# Fitting a nanobody to a phage head-tail adaptor

An exposed protein surface offers a binder both nonpolar side chains to cover and polar groups that need new partners once water is displaced. The site on this target, a phage head-tail adaptor from Corynebacterium, posed both problems, with aromatic and charged residues spread over strands and loops. All structures and binding effects described here were computed, not measured.

Target sequence: MIFTERITILRARIVDGEYGGKEEDWTNPVEIPVTFPVSVQPVGSEETESAASHQVSDKWRVFSEPPNLIEELRPTDRVRVDTWGGIELDVAARPLHWRTEFLAHTECDLEVIRGARRN

Starting nanobody: QVQLVESGGGSVQAGGSLRLSCVASGDTFSIRIYGWFRQAPGKEREGVAALVLSVGYTYYADSVKGRFTVSLDNAKNTVYLQMNSLKPEDTALYYCAAITEYNELGGVVEGFDYWGQGTQVTVSA

This is the structural model for those sequences.
């Protein structure tokens, strides 16, 4: 596993909604750069033939390079992969932080943004 | 619950090799990380190697990198530590350890919860 990617956490601003509740506003998200390299890996059940495939994996997983933790990452955030031309992914599950001394790292599932508004 | 039993320790001359084994039993599907630790007399226990099962990521302490290799036999629920080019400084009690998915406390894992009783490795000059 090689840690060569750079990512930025994207966080919606919270605004008042039409019905008196709170809503996420993604028009100008808070940007939190991650200051250390990470690895972003595809998580797919099938490895298809490269020659026939123009499809991008729907699911990804980010790993921070030990001993770094991505402590600011929240389940409701998005992640922009800066080294991939700024492709954005949703955080798909709660980040898992391993705080073991020599193996400290964060891993987190990511997924392609499907256009649905997040609650 | 997970139980871990180490074996393969012994005495060897410097430059020699040993392979430690750690057999896991119980709820082995829940294991996410295996670790090898060692403790020399009068010293604090230190991490030696680890294997993150989800992606096969391996970690080694600088003092053993290039000499030790961690591997897993899933069919036997056995993790190995191959130790080559052994030095007297490698003399220690070696422990197998594991982290399970049930160790998560709100997305945070603080350390290894399951430990074997250890196997002694002695390297003579």
């Amino acid at each position: 596993m090689i840690f060569t990617e750079r990512i930025t956490i994207l966080r919606a601003r919270i605004v008042d909604g039409e019905y008196g509740g709170k809503e996420e506003d993604w028009t100008n998200p808070v940007e939190i750069p991650v200051t250390f390299p990470v690895s972003v890996q595809p998580v797919g059940s099938e490895e298809t033939e490269s020659a026939a495939s123009h499809q991008v994996s729907d699911k990804w997983r980010v790993f921070s390079e030990p001993p770094n933790l991505i402590e600011e990452l929240r389940p409701t955030d998005r992640v922009r992969v800066d080294t991939w031309g700024g492709i954005e992914l949703d955080v798909a599950a709660r980040p898992l932080h391993w705080r073991t001394e020599f193996l400290a790292h964060t891993e987190c599932d990511l997924e392609v943004i499907r256009g649905a508004r997040r609650n | 619950q997970v139980q871990l039993v180490e074996s393969g320790g012994g005495s060897v001359q410097a430059g020699g090799s040993l392979r430690l084994s750690c057999v896991a039993s119980g709820d082995t599907f829940s294991i996410r990380i295996y670790g090898w630790f060692r403790q020399a007399p009068g010293k604090e226990r230190e991490g030696v190697a680890a294997l993150v099962l989800s992606v096969g990521y391996t970690y080694y302490a600088d003092s053993v990198k290039g000499r030790f290799t961690v591997s897993l036999d899933n069919a036997k629920n056995t993790v190995y530590l191959q130790m080559n080019s052994l030095k007297p400084e490698d003399t220690a009690l070696y422990y197998c350890a594991a982290i399970t998915e049930y160790n998560e406390l709100g997305g945070v894992v603080e350390g290894f919860d399951y430990w074997g009783q250890g196997t002694q490795v002695t390297v003579s000059a």

Numbering is sequential along each chain, not by an antibody scheme. Target residues are labelled as such, and all others are the nanobody's. Each variant was compared with its parent, the best design up to that point.

## Tyr102→Pro

Tyr102, in CDR3, had no steady contact with the target. Replacing it with proline was predicted to stabilize the complex, and the variant became the parent. Pro102 packed against target Leu96, which Glu104 no longer touched. Its ring may also have stiffened the loop.

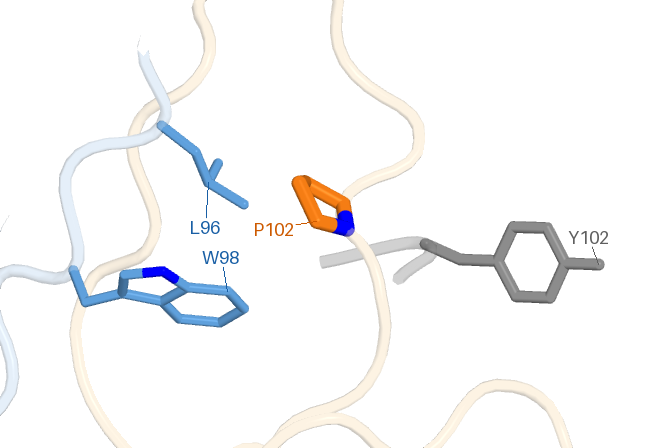
Tyr102→Pro is shown with the old side chain in gray, the new one in orange, and target Leu96 and Trp98 in blue. Here and below, any dashes link polar atoms that lie close in one sampled model; the text counts only contacts that most of the models share.

## Val108→Leu and Phe112→Tyr

In CDR3, Val108 lay against target His97 and Arg99, and Phe112 against target Thr100. Computed binding went down, so the parent stayed. Tyr112 kept its contact, but Leu108 only grazed target His97, suggesting that valine's compact shape fitted better.

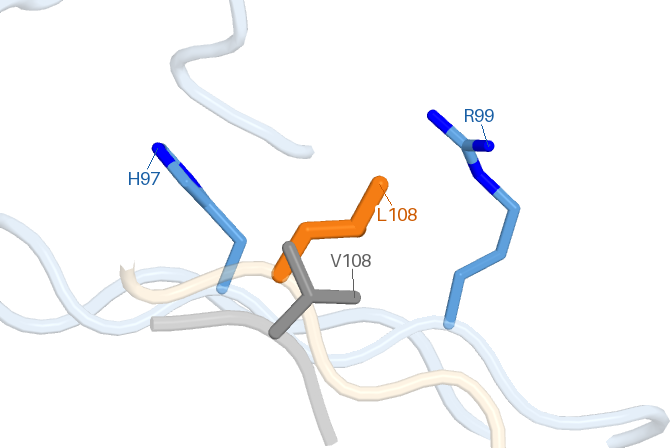
Val108→Leu is shown with target His97 and Arg99.

## Ile99→Ala and Leu105→Gln

Within CDR3, Ile99 touched target Trp98 and Thr100, while Leu105 made a backbone hydrogen bond to target Arg94. Predicted affinity increased, and both replacements were kept. Ala99 still met target Trp98, and Gln105 only brushed target Arg94. These thinner contacts did not explain the gain.

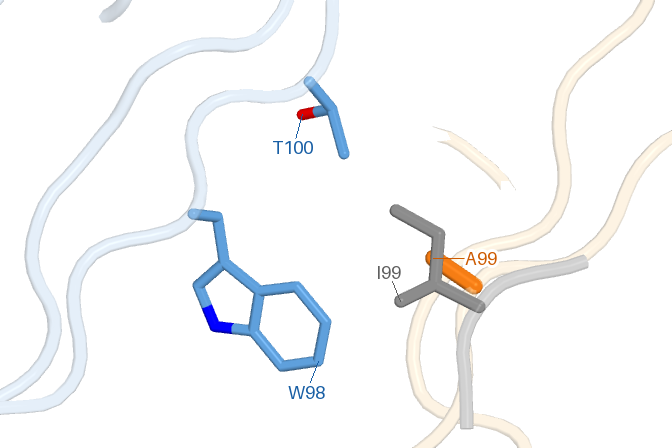
Ile99→Ala is shown with target Trp98 and Thr100.

## Ile33→Pro and Tyr57→Pro

Ile33 in CDR1 rested on target Trp98 and Leu103, and Tyr57 in CDR2 on target Met1, Phe3 and Pro66. By the model, this variant was far less likely to bind, and it was dropped. Pro33 lost target Leu103, and Pro57 reached only target Pro66 and His105. Besides covering less nonpolar surface, the prolines may have distorted the backbone.

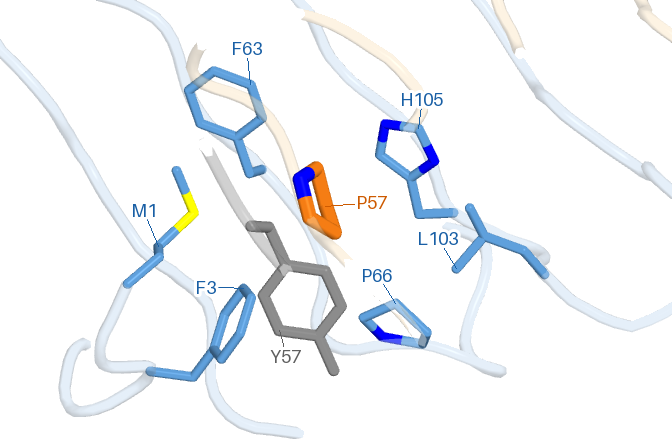
Tyr57→Pro is shown with target Met1, Phe3, Phe63 and Pro66.

## Gly106→Gln and Gly107→Phe

In CDR3, Gly106 skimmed target Arg94 through Leu96, while Gly107 hydrogen-bonded to the backbone of target Pro95 and His97. The replacements were predicted to destabilize the complex severely and were discarded. The model could not place this variant reliably. Large side chains may have obstructed the close approach that glycine allows.

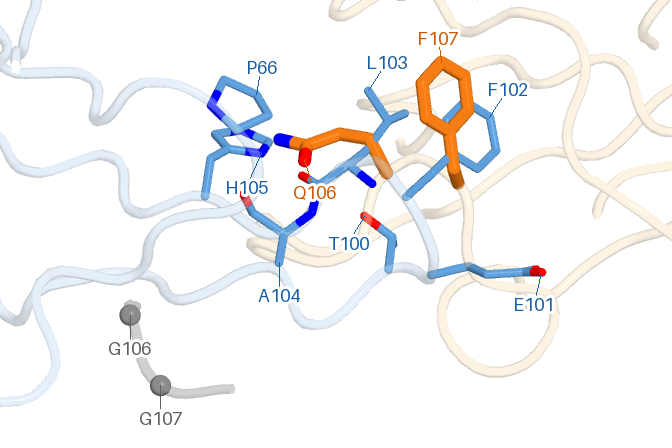
Gly106→Gln and Gly107→Phe are shown laid onto the parent's pose, with target residues including Pro66, Phe102 and Leu103.

## Ala50→Trp and Thr100→Tyr

Ala50 in CDR2 sat against target Phe102 and Leu103, and Thr100 in CDR3 lightly touched target Trp98. Predicted affinity decreased, leaving the parent in place. Trp50 reached the same partners as alanine, Tyr100 found no steady one, and Phe112 lost target Thr100. The added bulk may have displaced neighbors.

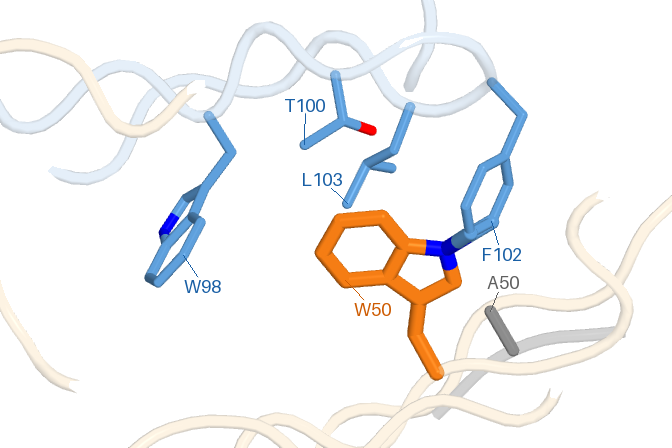
Ala50→Trp is shown with target Trp98, Phe102 and Leu103.

## Ala99→Ile and Val108→Ile

Ala99 contacted target Trp98, and Val108 contacted target His97 and Arg99. The model rated this variant less likely to bind, and it was set aside. Both isoleucines kept the same partners, so the contacts offered no explanation.

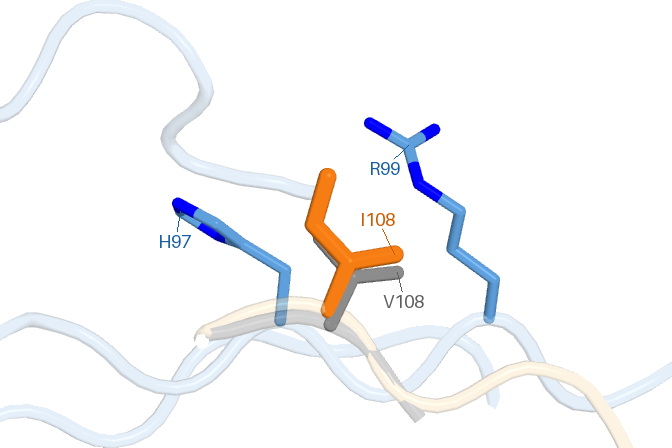
Val108→Ile is shown with target His97 and Arg99.

## Val52→Ile and Val55→Leu

In CDR2, Val52 scarcely reached target His105 and Glu107, while Val55 lay on target Met1 and Phe63. Computed binding went up, giving a new parent. Ile52 packed against target Leu103 and His105, and Leu55 against target Ile2, Phe3 and Phe63. An extra carbon at each position probably filled space that valine had left open.

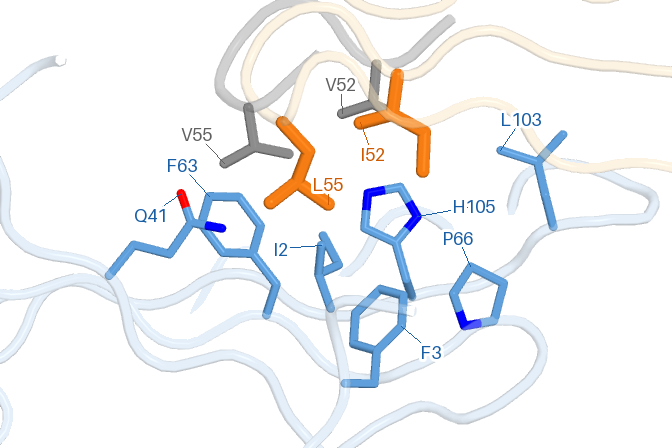
Val52→Ile and Val55→Leu are shown with target Ile2, Phe3, Phe63, Leu103 and His105.

## Tyr57→Ile and Phe112→Trp

Tyr57 now touched target Ile2 and Phe3, and Phe112 touched target Thr100 and Leu103. The pair was predicted to stabilize the complex and was carried forward. Ile57 settled among target Phe3, Phe63 and Pro66. Trp112 kept the old packing and added hydrogen bonds to target Thr100 and the backbone of target Glu101. Unlike phenylalanine, tryptophan has a ring NH to donate, though either replacement could have supplied the gain.

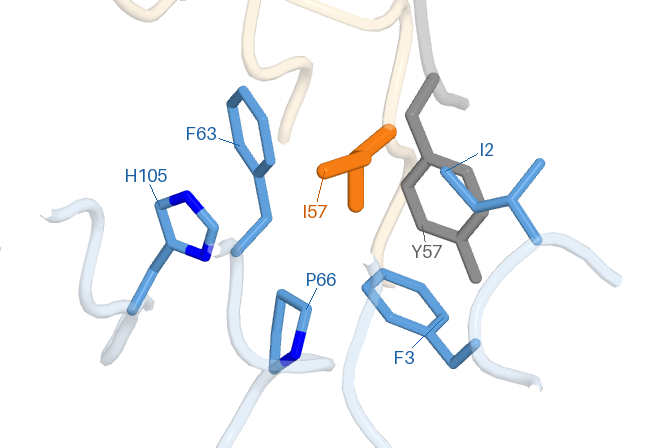
Tyr57→Ile is shown with target Ile2, Phe3, Phe63 and Pro66.

## Ala99→Leu and Glu110→Lys

Ala99 rested on target Trp98, while Glu110 in CDR3 made only glancing contact with target Arg99 through Glu101. Predicted affinity was essentially unchanged, and the parent was retained. Leu99 also reached target Thr100, and Lys110 formed a backbone hydrogen bond with target Arg99. Losses elsewhere, including Ser54's contact with target Phe63, may have offset these additions.

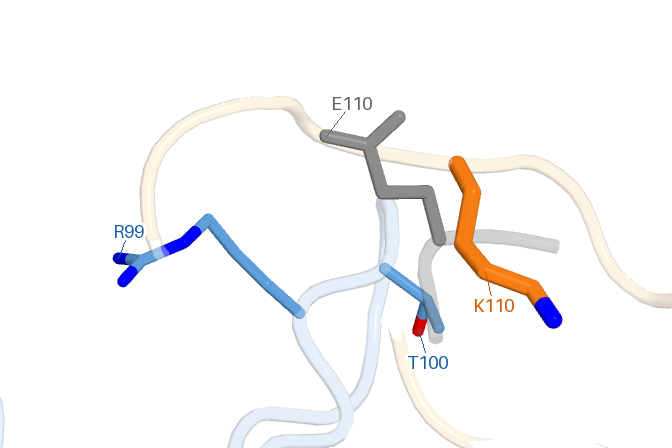
Glu110→Lys is shown with target Arg99 and Thr100.

## Leu55→Val and Gly107→Ser

Leu55 lay against target Ile2, Gln41 and Phe63, and Gly107 paired with the backbone of target Pro95 and His97. Computed binding went down sharply, so neither replacement was kept. Val55 reached only target Met1 and Phe63, while Ser107 lost the bond to target Pro95. Both poorer packing and disturbed backbone pairing could have contributed.

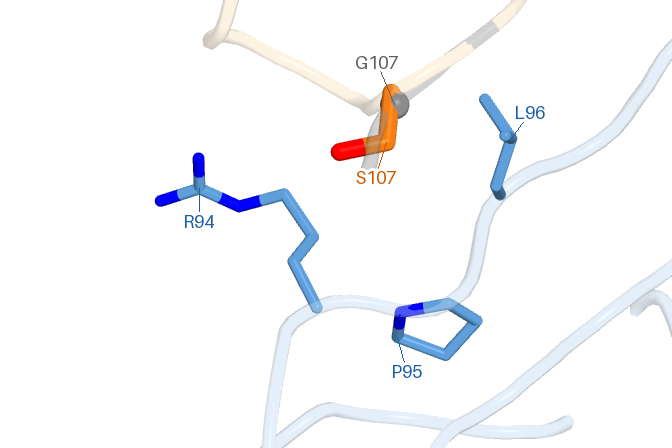
Gly107→Ser is shown with target Arg94, Pro95 and Leu96.

## Ile52→Val and Gly106→Ser

Ile52 packed against target Leu103 and His105, and the backbone of Gly106 hydrogen-bonded to target Arg94. The variant was much less likely to bind, by the model, and the parent stood. Val52 made only faint contacts, and Ser106 lost the hydrogen bond. Ile57 also left target Phe3 and Pro66, suggesting a wider shift in fit.

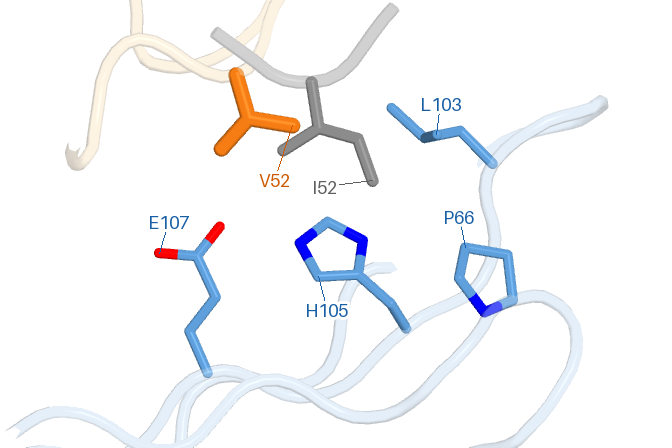
Ile52→Val is shown with target Pro66, Leu103, His105 and Glu107.

## Ile33→Val and Ala99→Glu

Ile33 spanned target Trp98 and Leu103, and Ala99 also touched that tryptophan. Predicted affinity decreased greatly, and the variant was dropped. Val33 no longer reached target Leu103. Glu99 hydrogen-bonded to target Thr100, but one bond may not have repaid the cost of stripping water from a carboxylate.

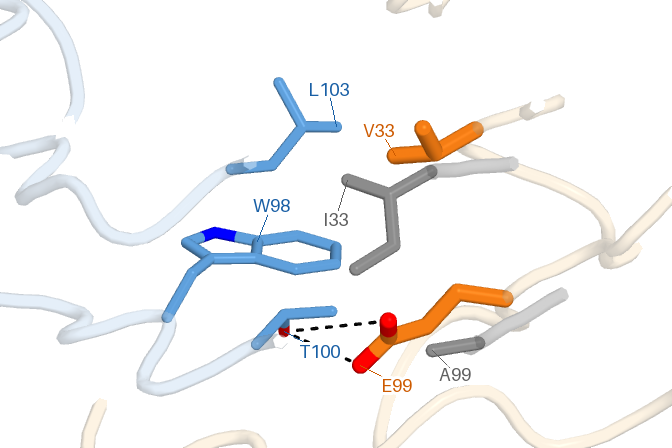
Ile33→Val and Ala99→Glu are shown with target Trp98, Thr100 and Leu103.

## Leu55→Val and Gly106→Asp

Leu55 covered target Ile2, Gln41 and Phe63, while Gly106 bonded through its backbone to target Arg94. These replacements were predicted to destabilize the complex strongly and were not kept. Val55 again traded target Ile2 and Gln41 for Met1. Asp106 formed a salt bridge with target Arg99, but backbone bonds to target Arg94 and Pro95 disappeared, perhaps because the loop had shifted.

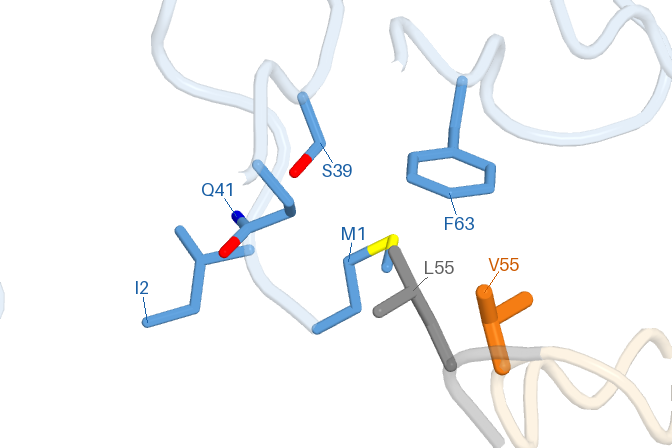
Leu55→Val is shown with target Met1, Ile2, Gln41 and Phe63.

## Ala50→Pro and Val109→Gly

Ala50 touched target Phe102 and Leu103. Val109 in CDR3 paired with the backbone of target His97 and Arg99 and leaned on target Trp98. Computed binding went down steeply, and the parent remained. Gly109 kept the backbone bonds but uncovered target Trp98, a plausible cost. Pro50 kept its partners, although it may have strained CDR2.

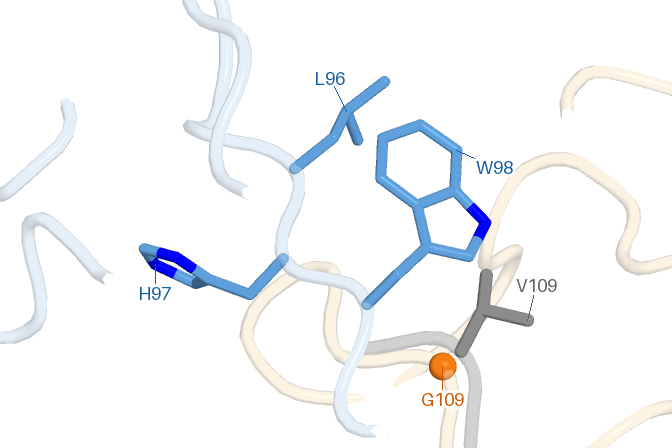
Val109→Gly is shown with target Leu96, His97 and Trp98.

## The resulting design

The best design carried Val52→Ile, Val55→Leu, Tyr57→Ile, Ile99→Ala, Tyr102→Pro, Leu105→Gln and Phe112→Trp. Its predicted affinity was far higher than the starting nanobody's, and its interface was modelled with confidence.

Final nanobody: QVQLVESGGGSVQAGGSLRLSCVASGDTFSIRIYGWFRQAPGKEREGVAALILSLGITYYADSVKGRFTVSLDNAKNTVYLQMNSLKPEDTALYYCAAATEPNEQGGVVEGWDYWGQGTQVTVSA

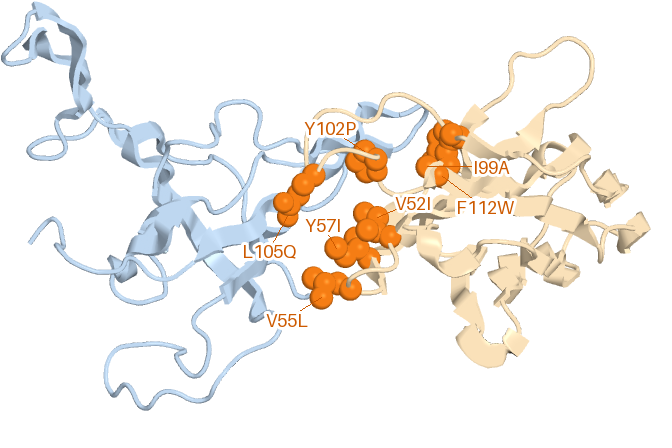
The final complex is shown with the target in pale blue, the nanobody in pale orange, and the changed side chains as orange spheres.

## What the target wants from a binder

The predictions favored a CDR3 whose backbone paired with target Arg94 through Arg99, with glycines at 106 and 107 and valines at 108 and 109. Pro102 met target Leu96, and Trp112 combined packing with hydrogen bonds near target Thr100.

They also favored close nonpolar coverage. Ile33, Ala99 and Val109 surrounded target Trp98, while Ala50 and Tyr59 met target Phe102 and Leu103. Ile52, Leu55 and Ile57 extended the aliphatic surface across target His105, Phe63 and Phe3.

The predictions argued against side chains at 106 or 107, shorter ones at 33, 52, 55 or 109, larger ones at 108, tryptophan at 50, glutamate at 99, and proline at 33, 50 or 57. Only Tyr102→Pro was tested alone, so the other preferences remain inferences from paired replacements.